The target is an archaeal ribonuclease HI family protein.

Target sequence: MLKISTDGASRGNPGAAACSYIIKDENGTLIESYVEFLGETTNNVAEYTAIIRALTKAHLYSDPYLTIYSDSQLAIRQITGLYKIHKPHLQNLYTEVKKLSAQYQHVSWEHVPRTNPDIALCDRLCNEELDRHRI

Starting minibinder sequence: MKRERKRLQKKLDRITRKMLKFLRKERKILKILKETDPELYKKARKEQLKIGQKYYDKYMKVRRKIDKIDRN

Modelled complex:
């Protein structure tokens, strides 16, 4: 099982944004960290993009079981079907998340507080990336 | 932009299907080799990662174009 922490950050909503993920094995050993500057977008798009990046890369590790952690309650509830998605561009991102997720045997979705150490590391990576773009 | 986004989405879906088919096939082979021939496993795993990375790169090129369109 892979344990994946994701975060999206923006400075303004919309504003300059970044996404990040961390992939760990079930023993907590770091496999990969990633950060990407996204240009101008919303926080919700950044959160979804982090998840899409992680789901896409995780195929390379050949583990059919994922747990994805996010501090975005909105994204987790939308993805798990508890909340409706009204904006068309978020519907497109949601559809991609479902396509990528369906290719695994099982994906667990967990909301965790922003104080979670791996979420905090993702947040720090995002902020460092935004700082590199003088934002 | 709607036509270009639709074209890119079809391309993305095709890449995703090919990548998954490759990874599923390689997963079966690598599982056997890990138990029976660890040295061949290392070589096969390295080759699988090279090919998988090429599929990932193709996916990301298209995904980023779609992301840019959706950022409007």
């Amino acid at each position: 099982m892979l344990k994946i922490s994701t975060d999206g950050a923006s400075r303004g909503n919309p504003g300059a944004a970044a996404c990040s993920y961390i992939i760990k094995d079930e023993n907590g050993t770091l496999i990969e960290s990633y950060v990407e500057f996204l240009g101008e977008t919303t926080n919700n798009v950044a959160e979804y993009t982090a998840i899409i990046r992680a789901l896409t890369k995780a195929h390379l590790y050949s583990d059919p079981y994922l747990t994805i952690y996010s501090d975005s309650q909105l994204a987790i509830r939308q993805i798990t079907g508890l909340y409706k998605i009204h904006k068309p561009h978020l519907q497109n991102l949601y559809t991609e998340v479902k396509k990528l997720s369906a290719q695994y045997q099982h994906v667990s979705w967990e909301h965790v507080p922003r104080t979670n150490p791996d979420i905090a590391l993702c947040d720090r990576l995002c902020n460092e990336e935004l700082d590199r773009h003088r934002i | 932009m709607k036509r270009e986004r639709k074209r890119l989405q079809k391309k993305l879906d095709r890449i995703t299907r090919k990548m998954l088919k490759f990874l599923r096939k390689e997963r079966k082979i690598l599982k056997i080799l890990k138990e029976t021939d660890p040295e061949l496993y290392k070589k096969a795993r390295k080759e699988q990662l090279k090919i998988g990375q090429k599929y990932y790169d193709k996916y990301m090129k298209v995904r980023r174009k779609i992301d840019k369109i959706d950022r409007n």

Every structure described here, and every gain, loss or lack of change in binding, is a computational estimate rather than a measurement.

## Variant 1: position 20

What does L20->F do to the starting design? L20, in the binder's first helix, rests against the target's Q103.

Predicted binding is improved, and this variant becomes the template, the best design so far and the basis for further changes. F20 reaches the target's H59 and Y104 as well as Q103, probably because its ring covers more of this patch than leucine does. Elsewhere, the binder gains hydrogen bonds from its G52 backbone to target H59 and from its D70 to target H89.

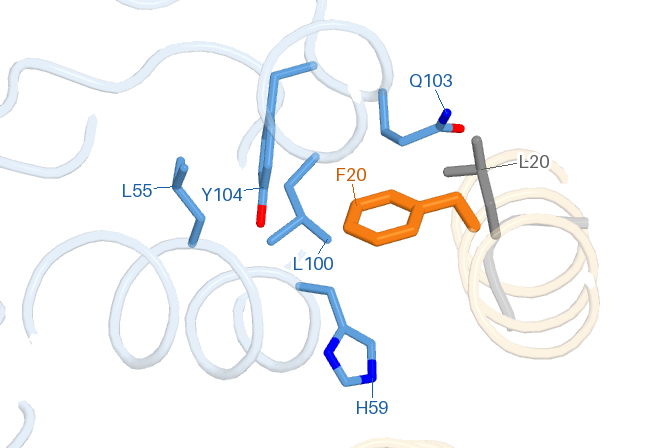
L20->F beside the target's H59, Q103 and Y104, with the old side chain gray, the new one orange and target residues blue. In every panel, a dashed line is a polar contact in that particular model; the discussion ignores those that don't recur across predictions.

## Variant 2: positions 56 and 70

How does Y56->W + D70->E fare? Both lie in the binder's second helix, where Y56 contacts the target's T56 and K57, and D70 hydrogen-bonds to its H89.

The pair is predicted to impair binding, so the template stays. W56 adds contact with target H59, while E70 bonds to target N92 instead of H89. Tryptophan may fit awkwardly despite touching more residues, but either change could be responsible.

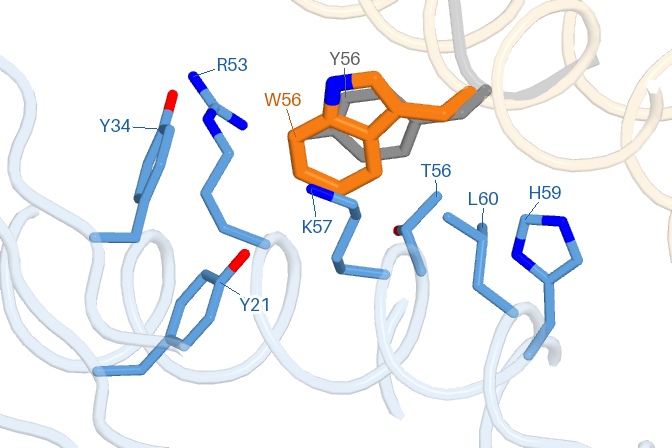
Y56->W among the target's T56, K57, H59 and L60.

## Variant 3: position 70

What happens with D70->H alone? The binder's aspartate lies against the target's H89 and hydrogen-bonds to it.

Predicted binding is essentially unchanged, and D70 is retained. H70 still touches H89 but makes no hydrogen bond, which suggests that this bond contributes little.

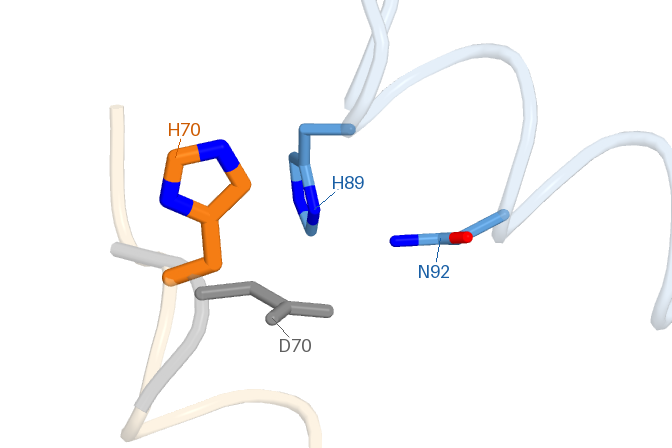
D70->H near the target's H89 and N92.

## Variant 4: positions 59 and 60

What is the effect of Y59->A + M60->L? In the second helix, Y59 contacts the target's T56 and L100 and hydrogen-bonds to its E96, while M60 leans on target R53.

Predicted binding is reduced, and neither change is kept. L60 of the binder still meets R53, but A59 has no lasting contact with the target, and some first-helix contacts disappear too. Losing tyrosine's ring and hydroxyl is the likelier cause, although it is not tested alone.

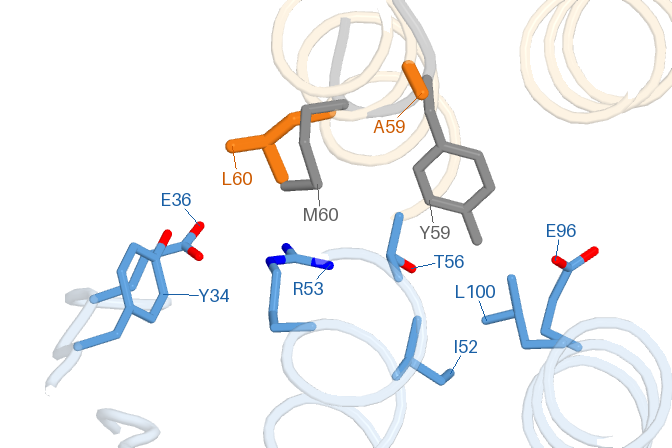
Y59->A + M60->L facing the target's R53, T56, E96 and L100.

## Variant 5: positions 19 and 67

What follows from M19->V + D67->E? M19 in the first helix touches the target's H59, and D67 in the second forms a salt bridge with target R53.

Together they are predicted to improve binding, and both enter the template. V19 contacts H59 and Q103, and E67 keeps the salt bridge, although binder F20 loses touch with target H59 and Y104. Compact valine may sit more snugly, or the longer glutamate may reach R53 more comfortably; their contributions cannot be separated.

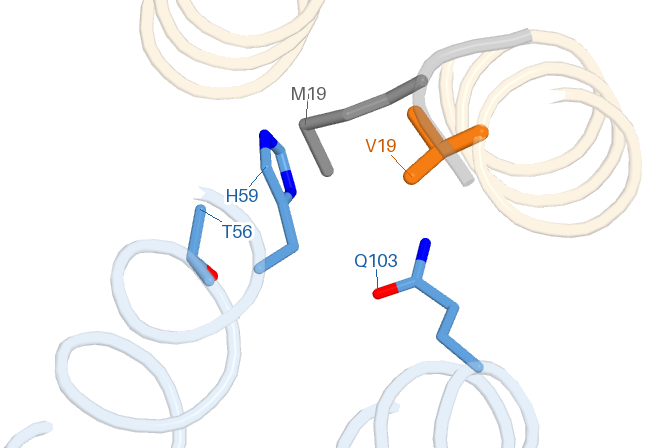
M19->V beside the target's T56, H59 and Q103.

## Variant 6: positions 20 and 67

How does the template respond to F20->L + E67->D, which restores two starting residues? F20 now lies against the target's A102 and Q103, and E67 pairs with its R53.

Predicted binding is greatly reduced, so F20 and E67 stay. L20 contacts target H59 and Q103, and D67 still pairs with R53. However, the binder's D13, V19 and R27 lose packing contacts with target K99, H59 and P64, respectively, suggesting that the first helix is less well seated.

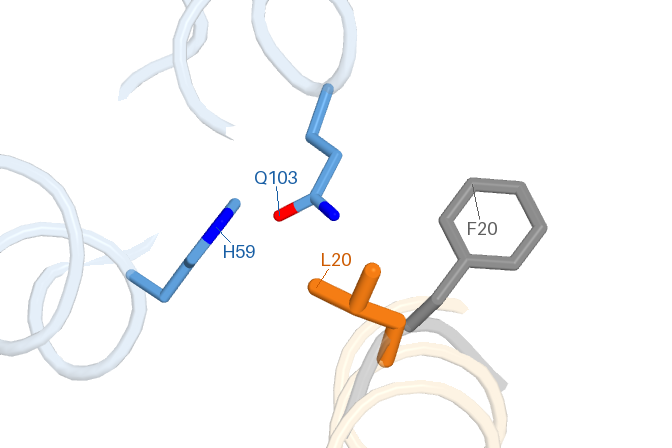
F20->L near the target's H59 and Q103, with the template superimposed on the variant's pose.

## Variant 7: position 13

What does D13->W do? This first-helix aspartate touches the target's K99 and forms a salt bridge with it, but also sits near the similarly charged target E96.

The change is predicted to impair binding and is dropped. W13 lies against K99 and hydrogen-bonds to E96. That bond and the removal of a repulsion apparently do not compensate for the lost salt bridge.

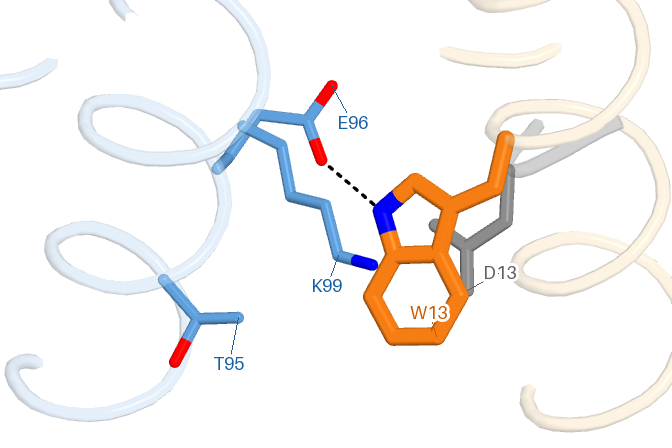
D13->W beside the target's T95, E96 and K99.

## Variant 8: positions 20 and 58

What comes of F20->I + K58->E? F20 contacts the target's A102 and Q103, while K58, in the second helix, has no consistent partner on the target.

Predicted binding is improved, and this variant becomes the template. I20 keeps both contacts, binder L23 gains one with Q103, and E58 remains uninvolved. Isoleucine may let the helix settle closer, so ring size is evidently not essential at position 20. E58 could also help indirectly, by reducing the binder's positive charge.

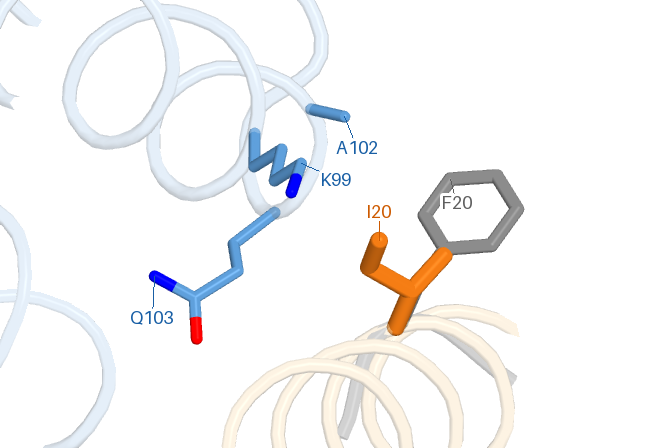
F20->I against the target's K99, A102 and Q103.

## Variant 9: positions 59 and 63

How does Y59->L + R63->H turn out? Y59 engages the target's T56, L100 and E96, and R63, one helical turn along, lies near the positive charge of target R53.

Predicted binding is sharply reduced, and the template stands. The binder is modelled in a different pose, with L59 grazing target L121 and H63 against target P117. Both variants lacking Y59 do worse, which suggests an anchoring role, though each carries a second change.

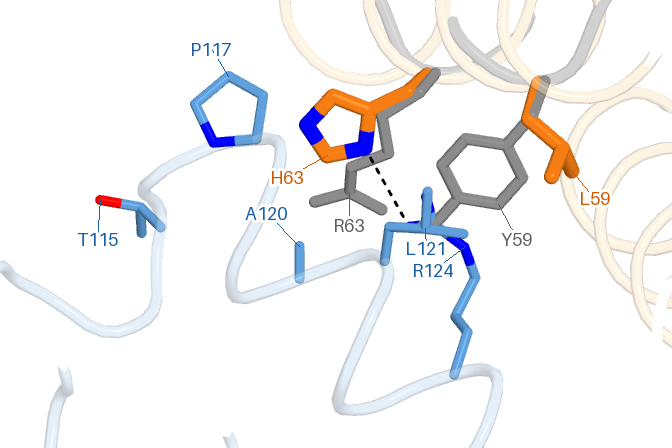
Y59->L + R63->H near the target's P117, L121 and R124, with the template superimposed on the variant's pose.

## Variant 10: positions 5 and 45

What about R5->E + R45->L? R5 in the first helix only brushes the target's N92, and R45 in the second only brushes its S62.

Predicted binding is about the same, so both arginines remain. E5 makes no persistent contact, and L45 stays marginally in touch with S62. These positions seem peripheral enough to tolerate a reversed or deleted charge.

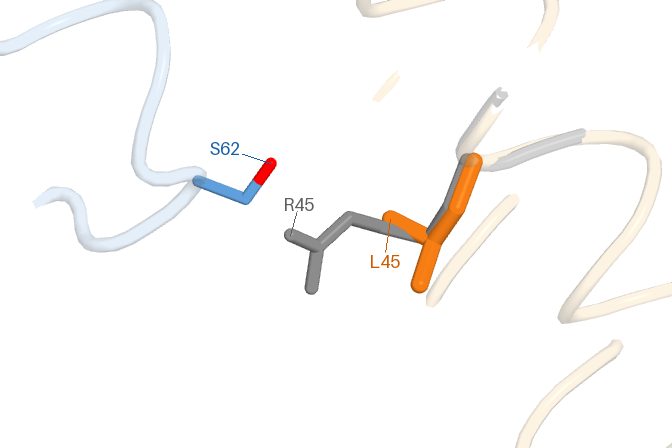
R45->L near the target's S62.

## Variant 11: positions 23 and 48

What is the result of L23->V + Q48->N? L23 in the first helix contacts the target's H59 and Q103, and Q48 in the second hydrogen-bonds to its S62.

Shortening both leaves predicted binding much as it was, and neither change is adopted. V23 preserves both contacts. N48 loses its hold on S62, but binder R45 now bonds to that serine, perhaps offsetting the loss.

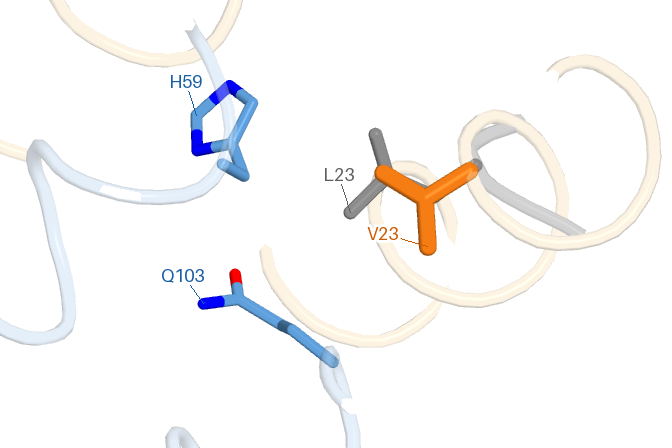
L23->V beside the target's H59 and Q103.

## Variant 12: positions 19 and 67

What happens when V19->M + E67->D brings back these starting residues? V19 touches the target's H59 and Q103, while E67 pairs with target R53 and sits near the negative target E36.

The reversal is predicted to impair binding and is set aside. M19 contacts only Q103, and D67 retains the salt bridge. New contacts elsewhere, including a hydrogen bond from binder R64 to target Y34, apparently cannot compensate. This supports V19 and E67 as a pair without showing which matters more.

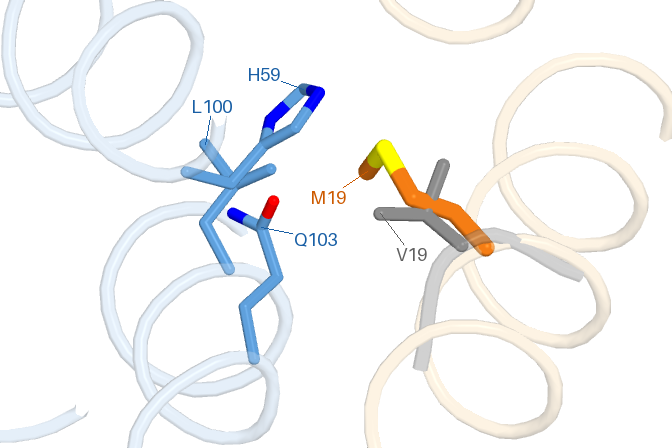
V19->M near the target's H59, L100 and Q103.

## Variant 13: positions 12 and 20

How does L12->V + I20->V compare? In the first helix, L12 skims the target's E96, and I20 rests on its A102 and Q103.

There is no appreciable change in predicted binding, and the template is retained. Both valines reproduce the old contacts, and binder T16 gains one with target L100. Valine shares isoleucine's branching next to the backbone, which may be enough to fit at position 20.

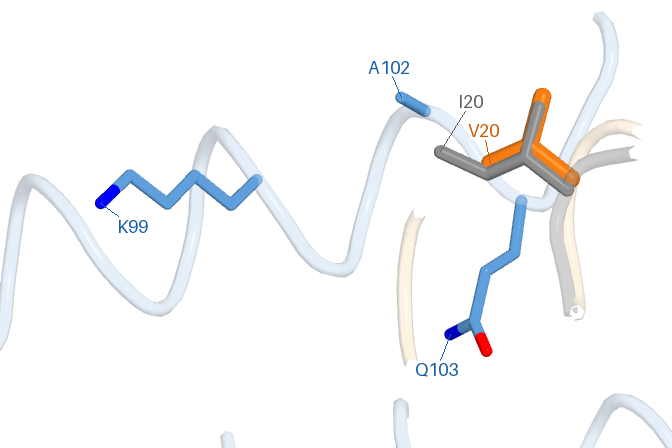
I20->V against the target's K99, A102 and Q103.

## Variant 14: positions 20 and 45

What does I20->N + R45->D do? I20 lies against the target's A102 and Q103, whereas R45 makes only glancing contact with its S62.

Predicted binding is strongly reduced, and both changes are discarded. The binder adopts another pose, in which N20 hydrogen-bonds to the backbone of target L82 and K84 and touches Y83, while D45 has no stable partner. Losing the nonpolar side chain at 20 plausibly weakens the original fit, though the negative charge at 45 may contribute.

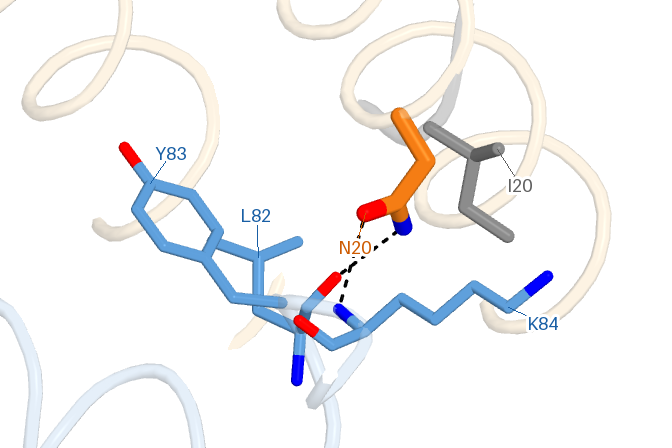
I20->N near the target's L82, Y83 and K84, with the template superimposed on the variant's pose.

## Variant 15: positions 9 and 56

What is the outcome of Q9->K + Y56->L? Q9 in the first helix hydrogen-bonds to the target's E96, and Y56 contacts its T56 and K57.

The combination is predicted to impair binding severely, so the template stays. The binder cannot be placed reliably, leaving no new contacts to interpret. Both replacements tried for Y56 occur in poorer variants, hinting that tyrosine's shape matters, but K9 could also be at fault here.

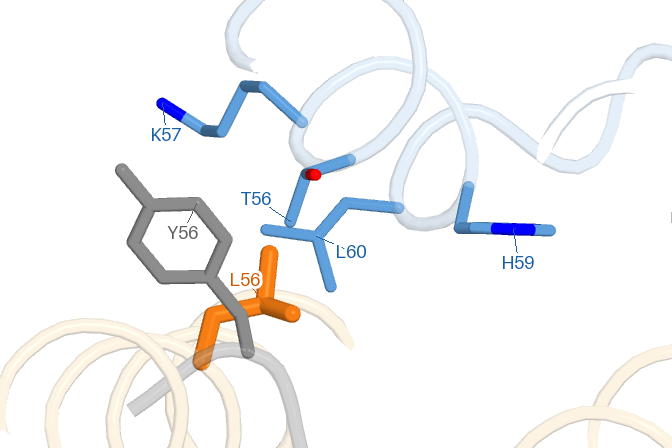
Y56->L with the target's T56, K57, H59 and L60.

## Variant 16: positions 5 and 19

How does R5->L + V19->Q perform? R5 just reaches the target's N92, and V19 sits against its H59 and Q103.

Predicted binding is reduced, and the variant is not carried forward. L5 has no regular contact, while Q19 trades valine's packing for a hydrogen bond to H59. Since position 5 tolerates glutamate in variant 10, the longer, polar Q19 is the more probable cause.

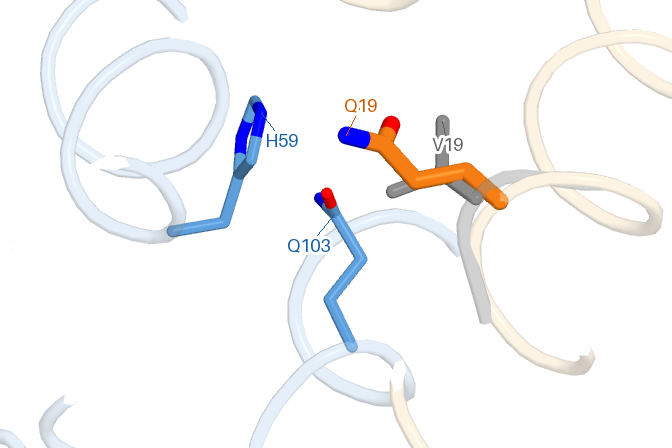
V19->Q beside the target's H59 and Q103.

## Variant 17: positions 23 and 45

What follows from L23->F + R45->F? L23 touches the target's H59 and Q103, and R45 lies at the fringe of its S62.

The two rings are predicted to impair binding, and neither is kept. F23 holds on to H59 but loses Q103, and F45 only grazes S62. Leucine and valine at 23 both reach the two target residues, so phenylalanine may be too bulky, though F45 cannot be excluded.

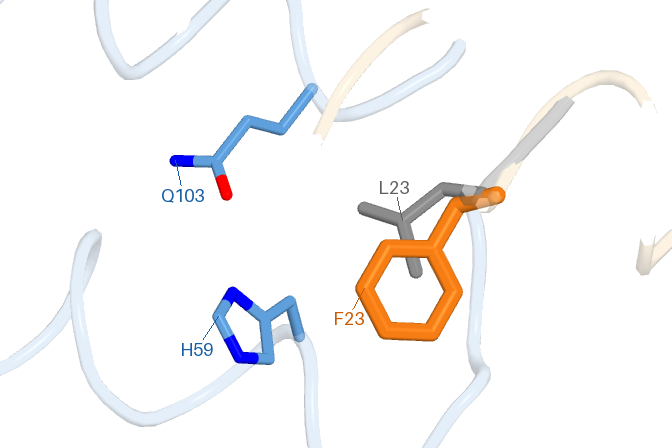
L23->F near the target's H59 and Q103.

## Variant 18: positions 12 and 27

What is the effect of L12->W + R27->L? L12 lightly touches the target's E96. R27, further along the first helix, contacts target P64 and hydrogen-bonds to the backbone of target Q103.

Predicted binding is greatly reduced, leaving the template in place. W12 lies against E96 and hydrogen-bonds to it, but L27 merely brushes target S62. Binder V19 loses both its contacts, and D13 no longer nestles against target K99. Removing arginine's tether, adding tryptophan's bulk, or both may unseat the helix.

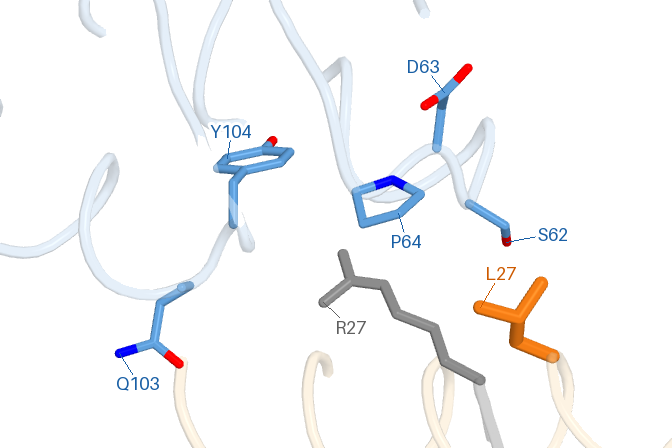
R27->L near the target's S62, P64, Q103 and Y104.

## The best design

Variant 8 is the best overall, carrying M19->V + L20->I + K58->E + D67->E relative to the start. Its predicted binding is greatly improved, and its interface is modelled with confidence.

Final sequence: MKRERKRLQKKLDRITRKVIKFLRKERKILKILKETDPELYKKARKEQLKIGQKYYDEYMKVRRKIEKIDRN

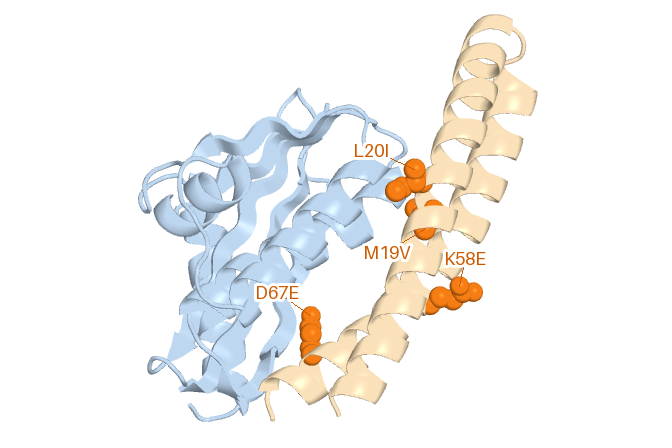
The final complex, with the target pale blue, the binder pale orange and side chains that differ from the start as orange spheres.

## What this target wants

On the binder's first helix, the predictions favor compact nonpolar side chains against the target's H59, A102 and Q103: valine at 19, isoleucine or valine at 20, and leucine or valine at 23. They also favor flanking these with D13, paired with target K99, and R27, bonded to the backbone of target Q103.

On the second helix, they favor keeping Y56 against target T56 and K57, Y59 against target T56, L100 and E96, and glutamate at 67 opposite target R53. Binder positions 5, 45, 48 and 70 appear more forgiving.

The predictions argue against polar residues at binder positions 19 and 20, bulky rings at 12, 13 and 23, and replacing either tyrosine or R27. Most of these preferences are inferred from paired changes, and an added contact or hydrogen bond does not by itself mean better predicted binding.